The target was an ANR family transcriptional regulator from Cedecea neteri.

Target sequence: MAKIVEHAARNNFGQYAVGAGRAEREGQWLKAALLWRNAHASARDGACREWAEIRIAFCEKAKSRGWRGSHECQGV

Starting antibody Fv, numbered sequentially along each chain: VH: QVQLQQPGAELVKPGASVKLSCKASGYTFTSHYMHWVKQRPGRGLEWIGRINPKSGNTKYNEKFKSKATLTVDKPSSTAYMQLSSLTSEDSAVYYCAREDSDVPFSMAYWGQGTTVTVSS VL: QAVVTQESALTTSPGETVTLTCRSSTGDVIYLSKRNWVQEKPDHLFTGLIGGKNNRVPGVPARFSGSLIGNKAALTITGAQTEDEAIYFCALLIGLVWVFGGGTKLTVL

The predicted pose of the binder on its target:
């Protein structure tokens, strides 16, 4: 395996949010919450920060309840 | 220069409400989260909540959710915290604190605090 | 919910390096990703030092730095000065709520 791909982290929020959404769809609620916490730290505006906060709360509730489901950030 | 101006003191009666102000200057008021913090002697600091002045979106410490209401007045660049149903437990110094532009999640710049005394 | 724990008091001397620590009661490292360090001087004079992970607030002297040591957040003062005598509070973001520690009284003799 080779590939050296240097991705400028211009929008780390988006990368974390995509990963978090995948983890939610797979029911990996702890992993999703951790990825949303990284997205939260990377948010560059209030809308993205506040969305990540909603997803963190959702994932932690879903973990405690044993739910299965998925969600994606609406962006922004 | 960032400045957060708070009144020095408020004397209020049990059962009443008080609305504390935090007037911001030296920056674009709507661009930065404003936090509110309570300090009682020997009890340290307690985070009350924060408000996004652009949208009005709030997040509260659950302990204070029925006690405090955060609002803003954009034209005057002023953040407000209303404390309701005052008891002696609400006697404290209350601070507003603004996040820094380059350090998100910081409580970087603080007002001098308002001393609230609840007395019968 | 979780309690944030700090040393109650530390003593240092001018020129020495001192490290203050901060942890959640659960020891869970996920709560260390967002931190605040604030300084309180007499009369209720609060100044933010470090926020986010380890980002120094503009204007804060370079002798103040943040780090992680194991499961603790740390504030290091490299070359402490007499004006650094103060109470230092840590706050961690736990359950989307900032939780302050009890504060560390730093004495510089």
């Amino acid at each position: 395996m080779a590939k050296i791909v240097e991705h400028a982290a211009r929008n780390n929020f988006g990368q974390y949010a995509v990963g978090a959404g995948r983890a939610e769809r797979e029911g990996q609620w702890l992993k999703a919450a951790l990825l949303w916490r990284n997205a939260h730290a990377s948010a560059r505006d209030g809308a993205c920060r506040e969305w990540a906060e909603i997803r963190i709360a959702f994932c932690e509730k879903a973990k405690s309840r044993g739910w299965r489901g998925s969600h994606e950030c609406q962006g922004v | 220069q960032v400045q957060l101006q708070q009144p020095g003191a408020e004397l209020v009666k049990p059962g009443a409400s008080v609305k504390l102000s935090c007037k911001a200057s030296g920056y674009t008021f709507t661009s930065h989260y404003m936090h509110w913090v309570k300090q009682r002697p020997g009890r340290g600091l307690e985070w009350i909540g924060r408000i996004n002045p652009k949208s009005g979106n709030t997040k509260y410490n659950e302990k204070f959710k029925s006690k405090a209401t955060l609002t803003v007045d954009k034209p005057s660049s002023t953040a407000y915290m209303q404390l309701s149903s005052l008891t002696s437990e609400d006697s404290a110094v209350y601070y507003c604190a603004r996040e820094d532009s380059d350090v998100p999640f910081s409580m970087a710049y603080w007002g001098q605090g308002t001393t609230v005394t609840v007395s019968s | 919910q979780a309690v944030v724990t700090q040393e109650s008091a530390l003593t240092t001397s001018p020129g020495e390096t001192v490290t203050l620590t901060c942890r959640s009661s659960t020891g869970d490292v996920i709560y260390l990703s967002k931190r605040n360090w604030v300084q309180e001087k007499p009369d209720h004079l609060f100044t933010g030092l470090i926020g986010g992970k380890n980002n120094r607030v503009p204007g804060v002297p370079a002798r103040f730095s943040g780090s992680l040591i194991g499961n603790k957040a740390a504030l290091t003062i490299t070359g402490a000065q007499t004006e650094d005598e103060a109470i230092y509070f840590c706050a961690l973001l736990i359950g989307l709520v900032w939780v302050f520690g009890g504060g560390t009284k730093l004495t510089v003799l």

Every structure and verdict here came from computation, and no affinity was measured.

## Mutant 1: VH N52S

We begin in CDR-H2, where VH N52 made a hydrogen bond to E50 on a target helix. The mutation put a serine in its place.

Against the reference, which was still the starting design, N52S was predicted to be by far the weaker binder, and we set it aside. It could not be placed reliably on the target, so there were no new contacts to inspect. Serine can also donate a hydrogen bond, but it is shorter and may have been unable to reach the carboxylate.

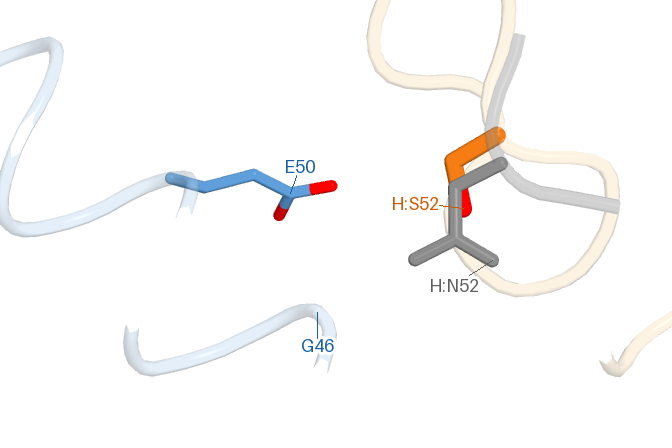
VH N52S with target G46 and E50, showing the old side chain in gray, the new one in orange and target residues in blue. In every panel, a dashed line is a polar contact in that particular model; the text follows the consensus of the predictions, so the two can differ.

## Mutant 2: VH N57G

Further along the same loop, VH N57 rested against that same target E50. N57G removed its side chain altogether.

What the mutation produced was weaker predicted binding, so the reference stood. Once more, the binding geometry was too uncertain to read. Glycine offers little surface and makes a backbone more flexible, and either effect could have loosened the loop's hold on E50.

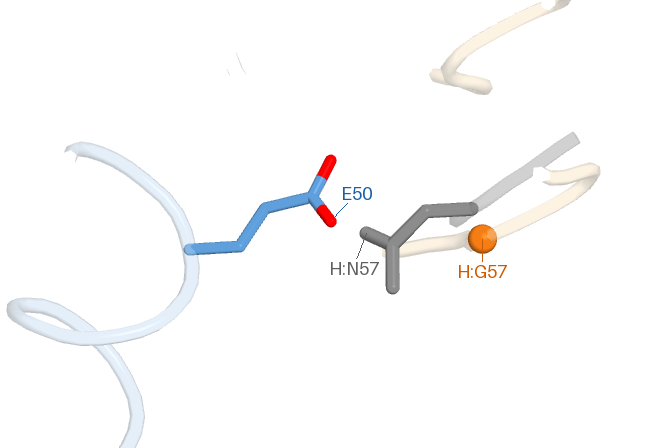
VH N57G beside target E50.

## Mutant 3: VL L93F

Now to CDR-L3, where VL L93 only grazed target H40. This leucine became phenylalanine.

The L93F mutant was expected to gain affinity, and it became the reference. The new ring lay against H40, and across the interface VH R50 picked up a salt bridge to target E50. The likely explanation is that a broad, flat side chain covered a histidine the leucine had left mostly untouched.

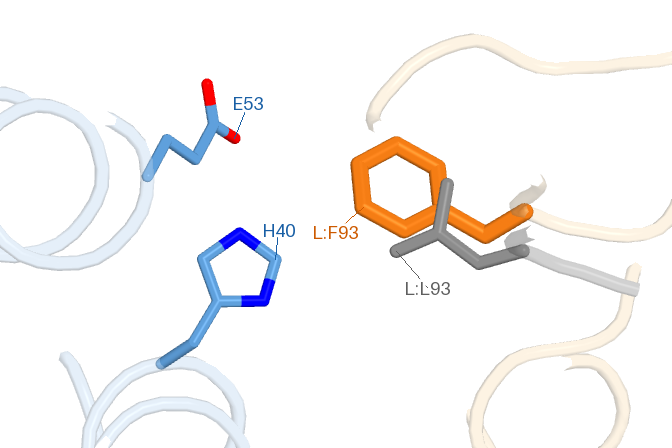
VL L93F with target H40 and E53.

## Mutant 4: VL K34Q and VL F93H

Here two mutations came together. VL K34, in CDR-L1, had hydrogen-bonded to target H40 and pressed against both H40 and A41, and it became glutamine. VL F93, the ring against H40, became histidine.

When we set this mutant against the reference, its predicted binding was inferior, and neither mutation was kept. The antibody shifted on the target. VL Q34 merely brushed H40 and A41, VL H93 hardly reached H40, and the salt bridge from VH R50 to target E50 disappeared. A looser fit around H40 probably mattered, although we cannot divide the blame between the mutations.

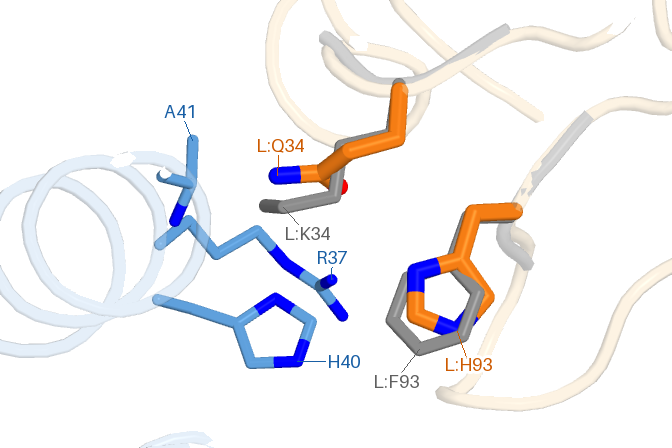
VL K34Q and VL F93H with target R37, H40 and A41, the old binder overlaid on the new pose.

## Mutant 5: VL F93Y

The next mutation added just a hydroxyl to VL F93, the phenylalanine covering target H40.

In terms of predicted binding, F93Y was a step backward, so phenylalanine stayed. The tyrosine still lay against H40 and even made a hydrogen bond to target E53, while VH R50 lost its salt bridge to target E50. Notice that a new hydrogen bond need not pay for itself. The hydroxyl may have been costly to strip of water, or may have disturbed the neighboring charges.

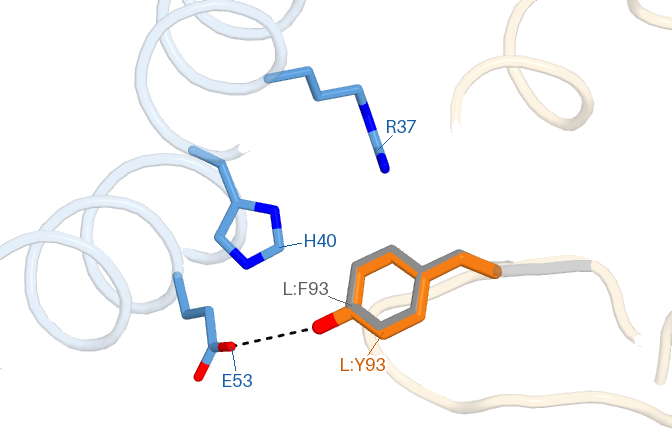
VL F93Y with target R37, H40 and E53, the old binder overlaid on the new pose.

## Mutant 6: VL K34E

We return to VL K34, with its hydrogen bond to target H40 and its contact with H40 and A41. K34E reversed its charge.

The calculation classed this mutant as roughly affinity-preserving, and the reference was unchanged. The pose moved, and the glutamate made its own hydrogen bond to H40, though without the lysine's close packing. Histidine can either donate or accept a hydrogen bond, which may be why both charges were tolerated.

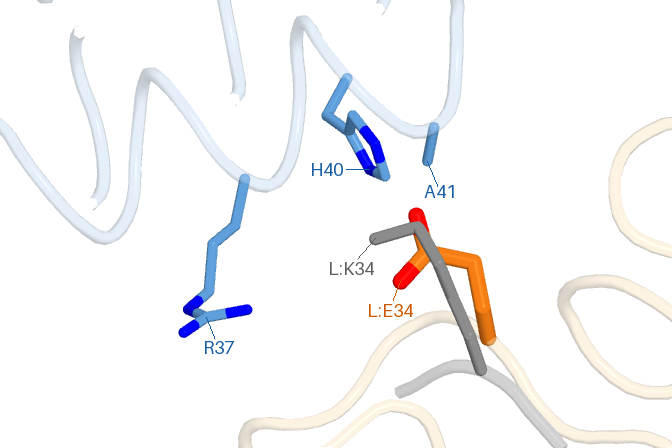
VL K34E with target R37, H40 and A41.

## Mutant 7: VH F105N

In CDR-H3, VH F105 was nestled against target H40, A41 and R49. It was exchanged for the smaller, polar asparagine.

Compared with the reference, F105N was probably the weaker binder, and it was not adopted. The asparagine hydrogen-bonded to both the backbone and the side chain of H40. Elsewhere, VL I30 and VL S33 gained hydrogen bonds to target R37, and VL I30 touched target E60, but the VH R50 bridge to target E50 went. In this setting, the new contacts apparently did not repay the loss of the ring's packing.

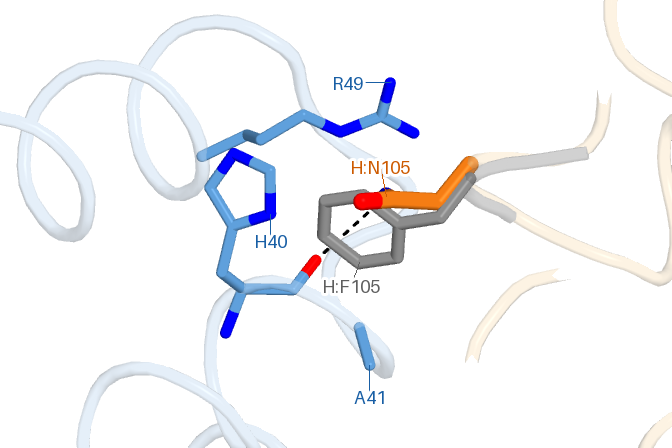
VH F105N with target H40, A41 and R49, the old binder overlaid on the new pose.

## Mutant 8: VH F105E

The same VH F105, with its ring against target H40, A41 and R49, was next changed to glutamate.

The result was much weaker computed binding, and the reference held. No trustworthy arrangement of the complex emerged. You might have expected an acid to pair with R49, but VH E99 already did that. A further carboxylate may have been partly buried with no partner of its own.

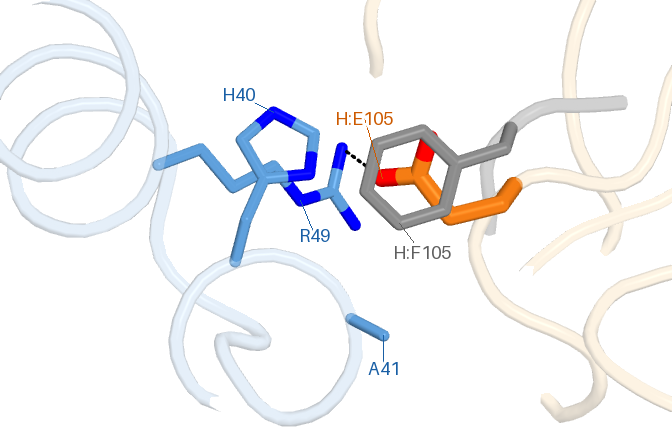
VH F105E with target H40, A41 and R49.

## Mutant 9: VL L96Y

Back in CDR-L3, VL L96 leaned on target E53 and I56, on the helix that also carries E50. It was replaced by tyrosine.

This mutant was predicted to lose a great deal of affinity, and we kept the leucine. The modelling failed to settle on a convincing complex, so any reason is a guess. A long, rigid ring with a polar tip may not have fitted where leucine met the nonpolar I56.

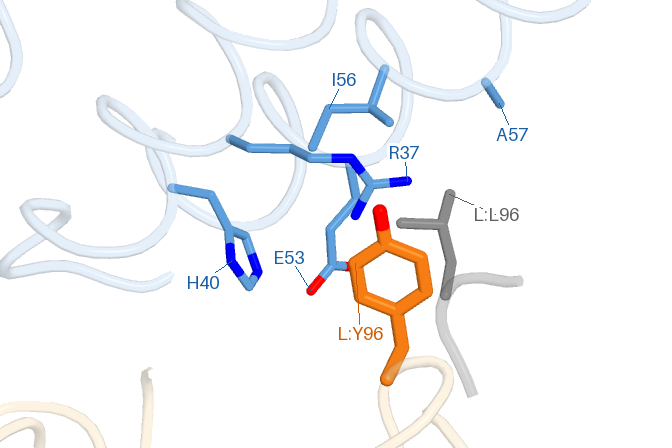
VL L96Y with target R37, H40, E53, I56 and A57.

## Mutant 10: VH F105N and VL K34E

This mutant combined two mutations we have already seen. VH F105 had been touching target H40, A41 and R49, while VL K34 had been touching H40 and A41 and hydrogen-bonding to H40.

Set against the reference, the pair showed superior predicted binding, and both mutations were carried forward. VH N105 hydrogen-bonded to the backbone of H40 and lay against R49. VL E34 hydrogen-bonded to H40, fitted against R37, H40 and A41, and formed a salt bridge with R37. CDR-H3 also gained contacts with a target loop: the VH S101 backbone hydrogen-bonded to R44, VH D102 formed a salt bridge with R44, and VH P104 met A43.

Remember that, in the predictions, F105N alone had hurt and K34E alone had been neutral. Perhaps the smaller asparagine let CDR-H3 settle differently while the glutamate suited the arginine-bearing helix, and that fit needed both.

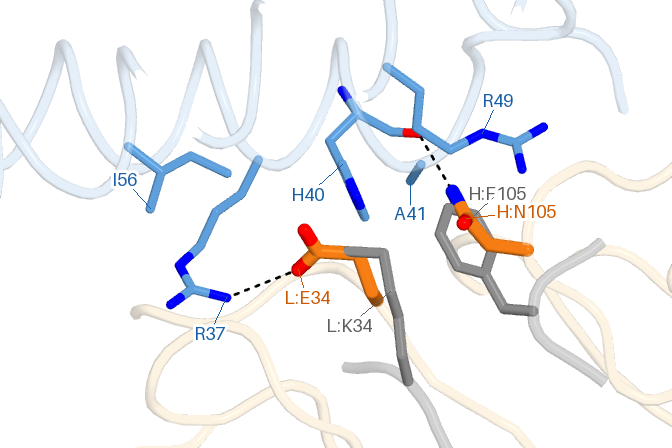
VL K34E and VH F105N with target R37, H40, A41, R49 and I56.

## Mutant 11: VL Y31L

VL Y31, in CDR-L1, sat against target L30 in the new reference. It was changed to leucine.

For predicted binding, Y31L was neither a clear gain nor a clear loss, so tyrosine remained. The leucine found no lasting contact with the target. VL K53 came up against target A41, while VL S33 lost a hydrogen bond to target N38. The tyrosine's contact therefore seemed to contribute little.

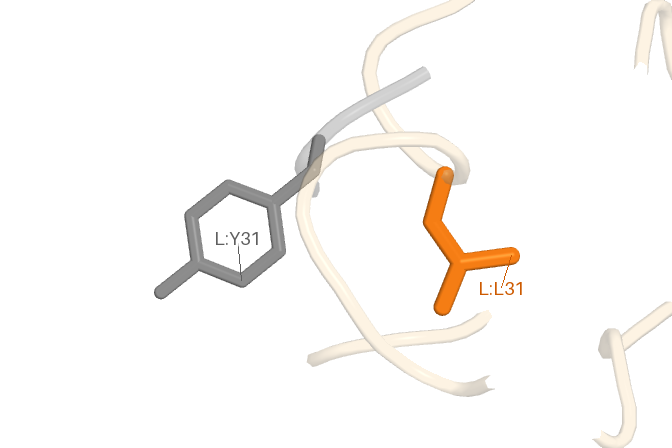
VL Y31L, with the old binder overlaid on the new pose and no target residue near enough to draw.

## Mutant 12: VH Y33R

Over in CDR-H1, VH Y33 lay across target G46, R49 and E50, with a hydrogen bond to E50. It became arginine.

The prediction marked Y33R as affinity-lowering, and it was dropped. The arginine formed salt bridges with target E50 and E53, but it also pressed its positive charge close to R49. Despite some added packing elsewhere, VH S101, D102 and P104 all lost their contacts with target R44. Repulsion, the missing ring over G46 and the release of R44 plausibly outweighed the new bridges.

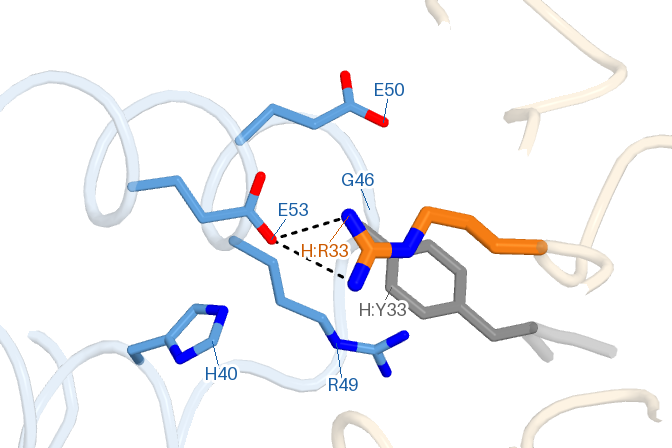
VH Y33R with target H40, G46, R49, E50 and E53.

## Mutant 13: VH P104F and VH N105L

These neighboring mutations both put larger hydrophobic groups into CDR-H3. VH P104 had rested along target S42, A43 and R44. VH N105 had hydrogen-bonded to the backbone of target H40 and touched R49.

Of the mutant and the reference, the mutant was probably the weaker binder, so both mutations were discarded. VH F104 spread over target A41 through R44, and VH L105 touched A41 and R49, while some CDR-L1 contacts rearranged. But the hydrogen bond to the H40 backbone was gone, as were the bonds from VH S101 and D102 to R44. The pair seemed to trade well-aimed polar contacts for bulk, though we cannot say which mutation mattered more.

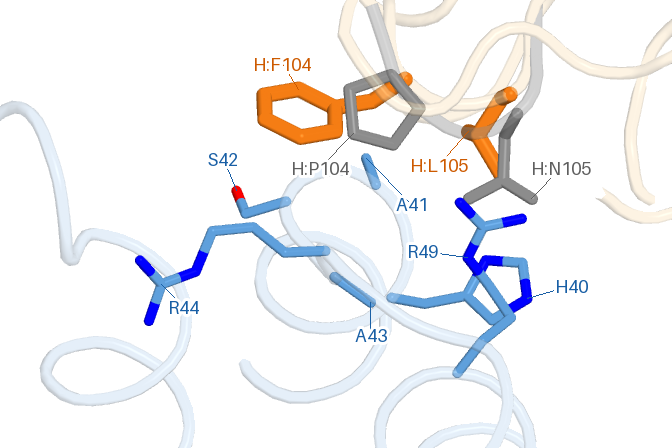
VH P104F and VH N105L with target H40, A41, S42, A43, R44 and R49.

## Mutant 14: VH D102E

VH D102 was the CDR-H3 acid paired with target R44. D102E lengthened it by one methylene.

What this produced was essentially unaltered predicted binding, and we stayed with aspartate. The glutamate made the same salt bridge. A flexible arginine on a loop could presumably accommodate either length.

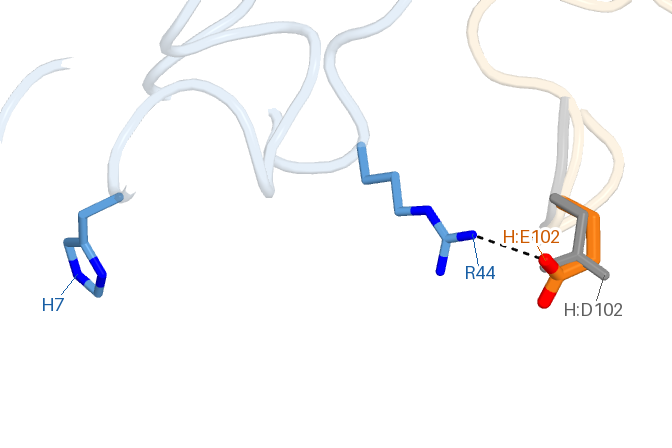
VH D102E with target H7 and R44.

## Mutant 15: VH Y33F

Recall that VH Y33 covered target G46, R49 and E50 and hydrogen-bonded to E50. Y33F took away only its hydroxyl.

The mutant was expected to gain affinity, and it took over as the reference. The ring stayed against G46 and R49. Target E50 lost its bonds to the hydroxyl and to VH R50, but gained a hydrogen bond from VH S55, and VH N105 drew up against target H40. The ring was probably the useful part, since glycine leaves a flat patch on a helix, and E50 could find another partner.

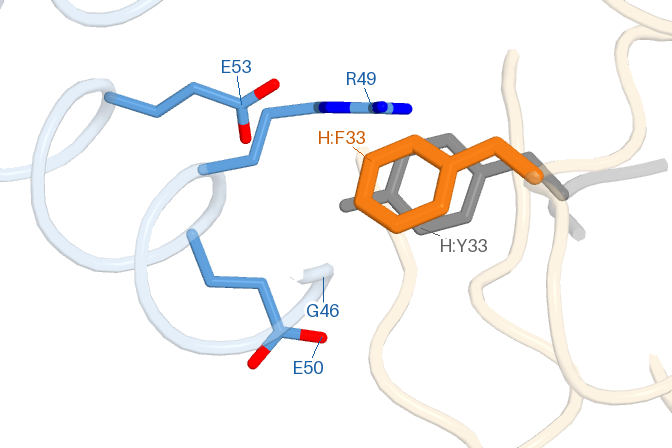
VH Y33F with target G46, R49, E50 and E53.

## Mutant 16: VH P104I

In this reference, VH P104 touched target A43. It was changed to isoleucine, with nothing else altered.

Held up against the reference, its computed binding was far inferior, so proline stayed. The isoleucine reached more of the target, touching A41, A43, R44 and R49, while VH N105 lost its packing against H40. Those contacts alone hardly explain so large a drop. Proline may have held CDR-H3 in a useful shape, which would also fit the result for the mutant containing P104F.

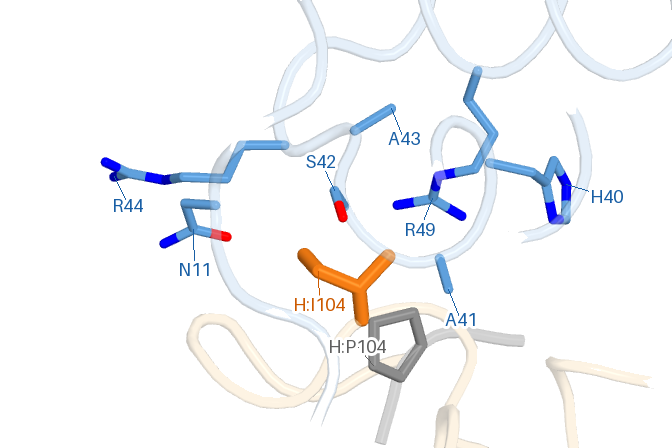
VH P104I with target N11, H40, A41, S42, A43, R44 and R49.

## Mutant 17: VH F33W and VL Y31L

VH F33, lying over target G46 and R49, was enlarged to tryptophan. Alongside it, VL Y31, which now only skimmed target L34 and R37, became leucine.

In predicted binding, the pair was neither an advance nor a retreat, and the reference was retained. The tryptophan covered G46 and R49 and extended to E50 and E53, while the leucine made only glancing contact with target L30, L34 and R37. Because Y31L had been neutral earlier, the larger ring was probably tolerated without adding much.

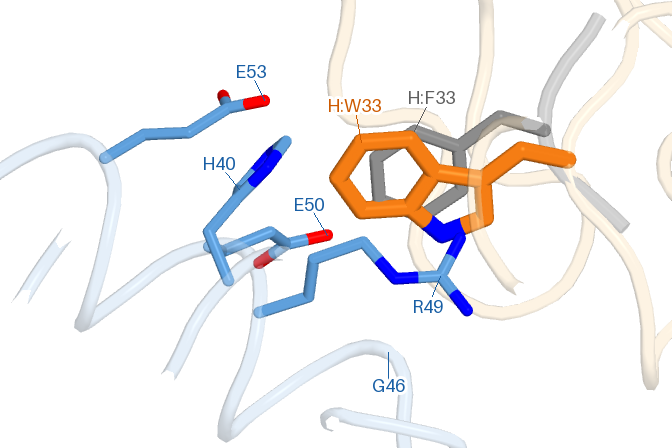
VH F33W with target H40, G46, R49, E50 and E53.

## The design and its target

The best design was mutant 15, carrying VH Y33F, VH F105N, VL K34E and VL L93F. It was predicted to bind far better than the starting antibody, with a confidently modelled interface.

Its sequence: VH: QVQLQQPGAELVKPGASVKLSCKASGYTFTSHFMHWVKQRPGRGLEWIGRINPKSGNTKYNEKFKSKATLTVDKPSSTAYMQLSSLTSEDSAVYYCAREDSDVPNSMAYWGQGTTVTVSS VL: QAVVTQESALTTSPGETVTLTCRSSTGDVIYLSERNWVQEKPDHLFTGLIGGKNNRVPGVPARFSGSLIGNKAALTITGAQTEDEAIYFCALFIGLVWVFGGGTKLTVL

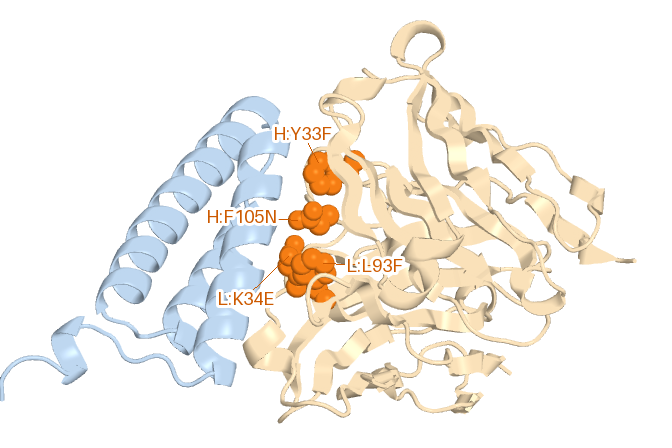
The whole final complex, with the target in pale blue, the binder in pale orange and side chains that differ from the start as orange spheres.

So what did this target want? Along its helix from G46 to I56, the predictions favored an aromatic ring without a hydroxyl at VH 33, over G46 and R49, and leucine at VL 96, against E53 and I56. They favored keeping VH N52 and N57 beside target E50. VH E99 and VH R50 paired with target R49 and E53 in both the starting and final models, although neither was mutated.

Around target H40, they favored phenylalanine at VL 93, and asparagine at VH 105 provided glutamate came with it at VL 34. That glutamate's salt bridge to target R37 was absent from the final model, so its contact with H40 was the steadier feature. At the target's A43 and R44 loop, they favored proline at VH 104 and accepted either acid at VH 102. VL 31 mattered little.

The predictions argued against shortening the CDR-H2 asparagines, against arginine at VH 33 or glutamate at VH 105, against tyrosine at VL 93 or VL 96, and against bulky replacements for VH P104. Extra contacts often came with weaker predicted binding, so each mutation was best judged by what it did to the whole interface.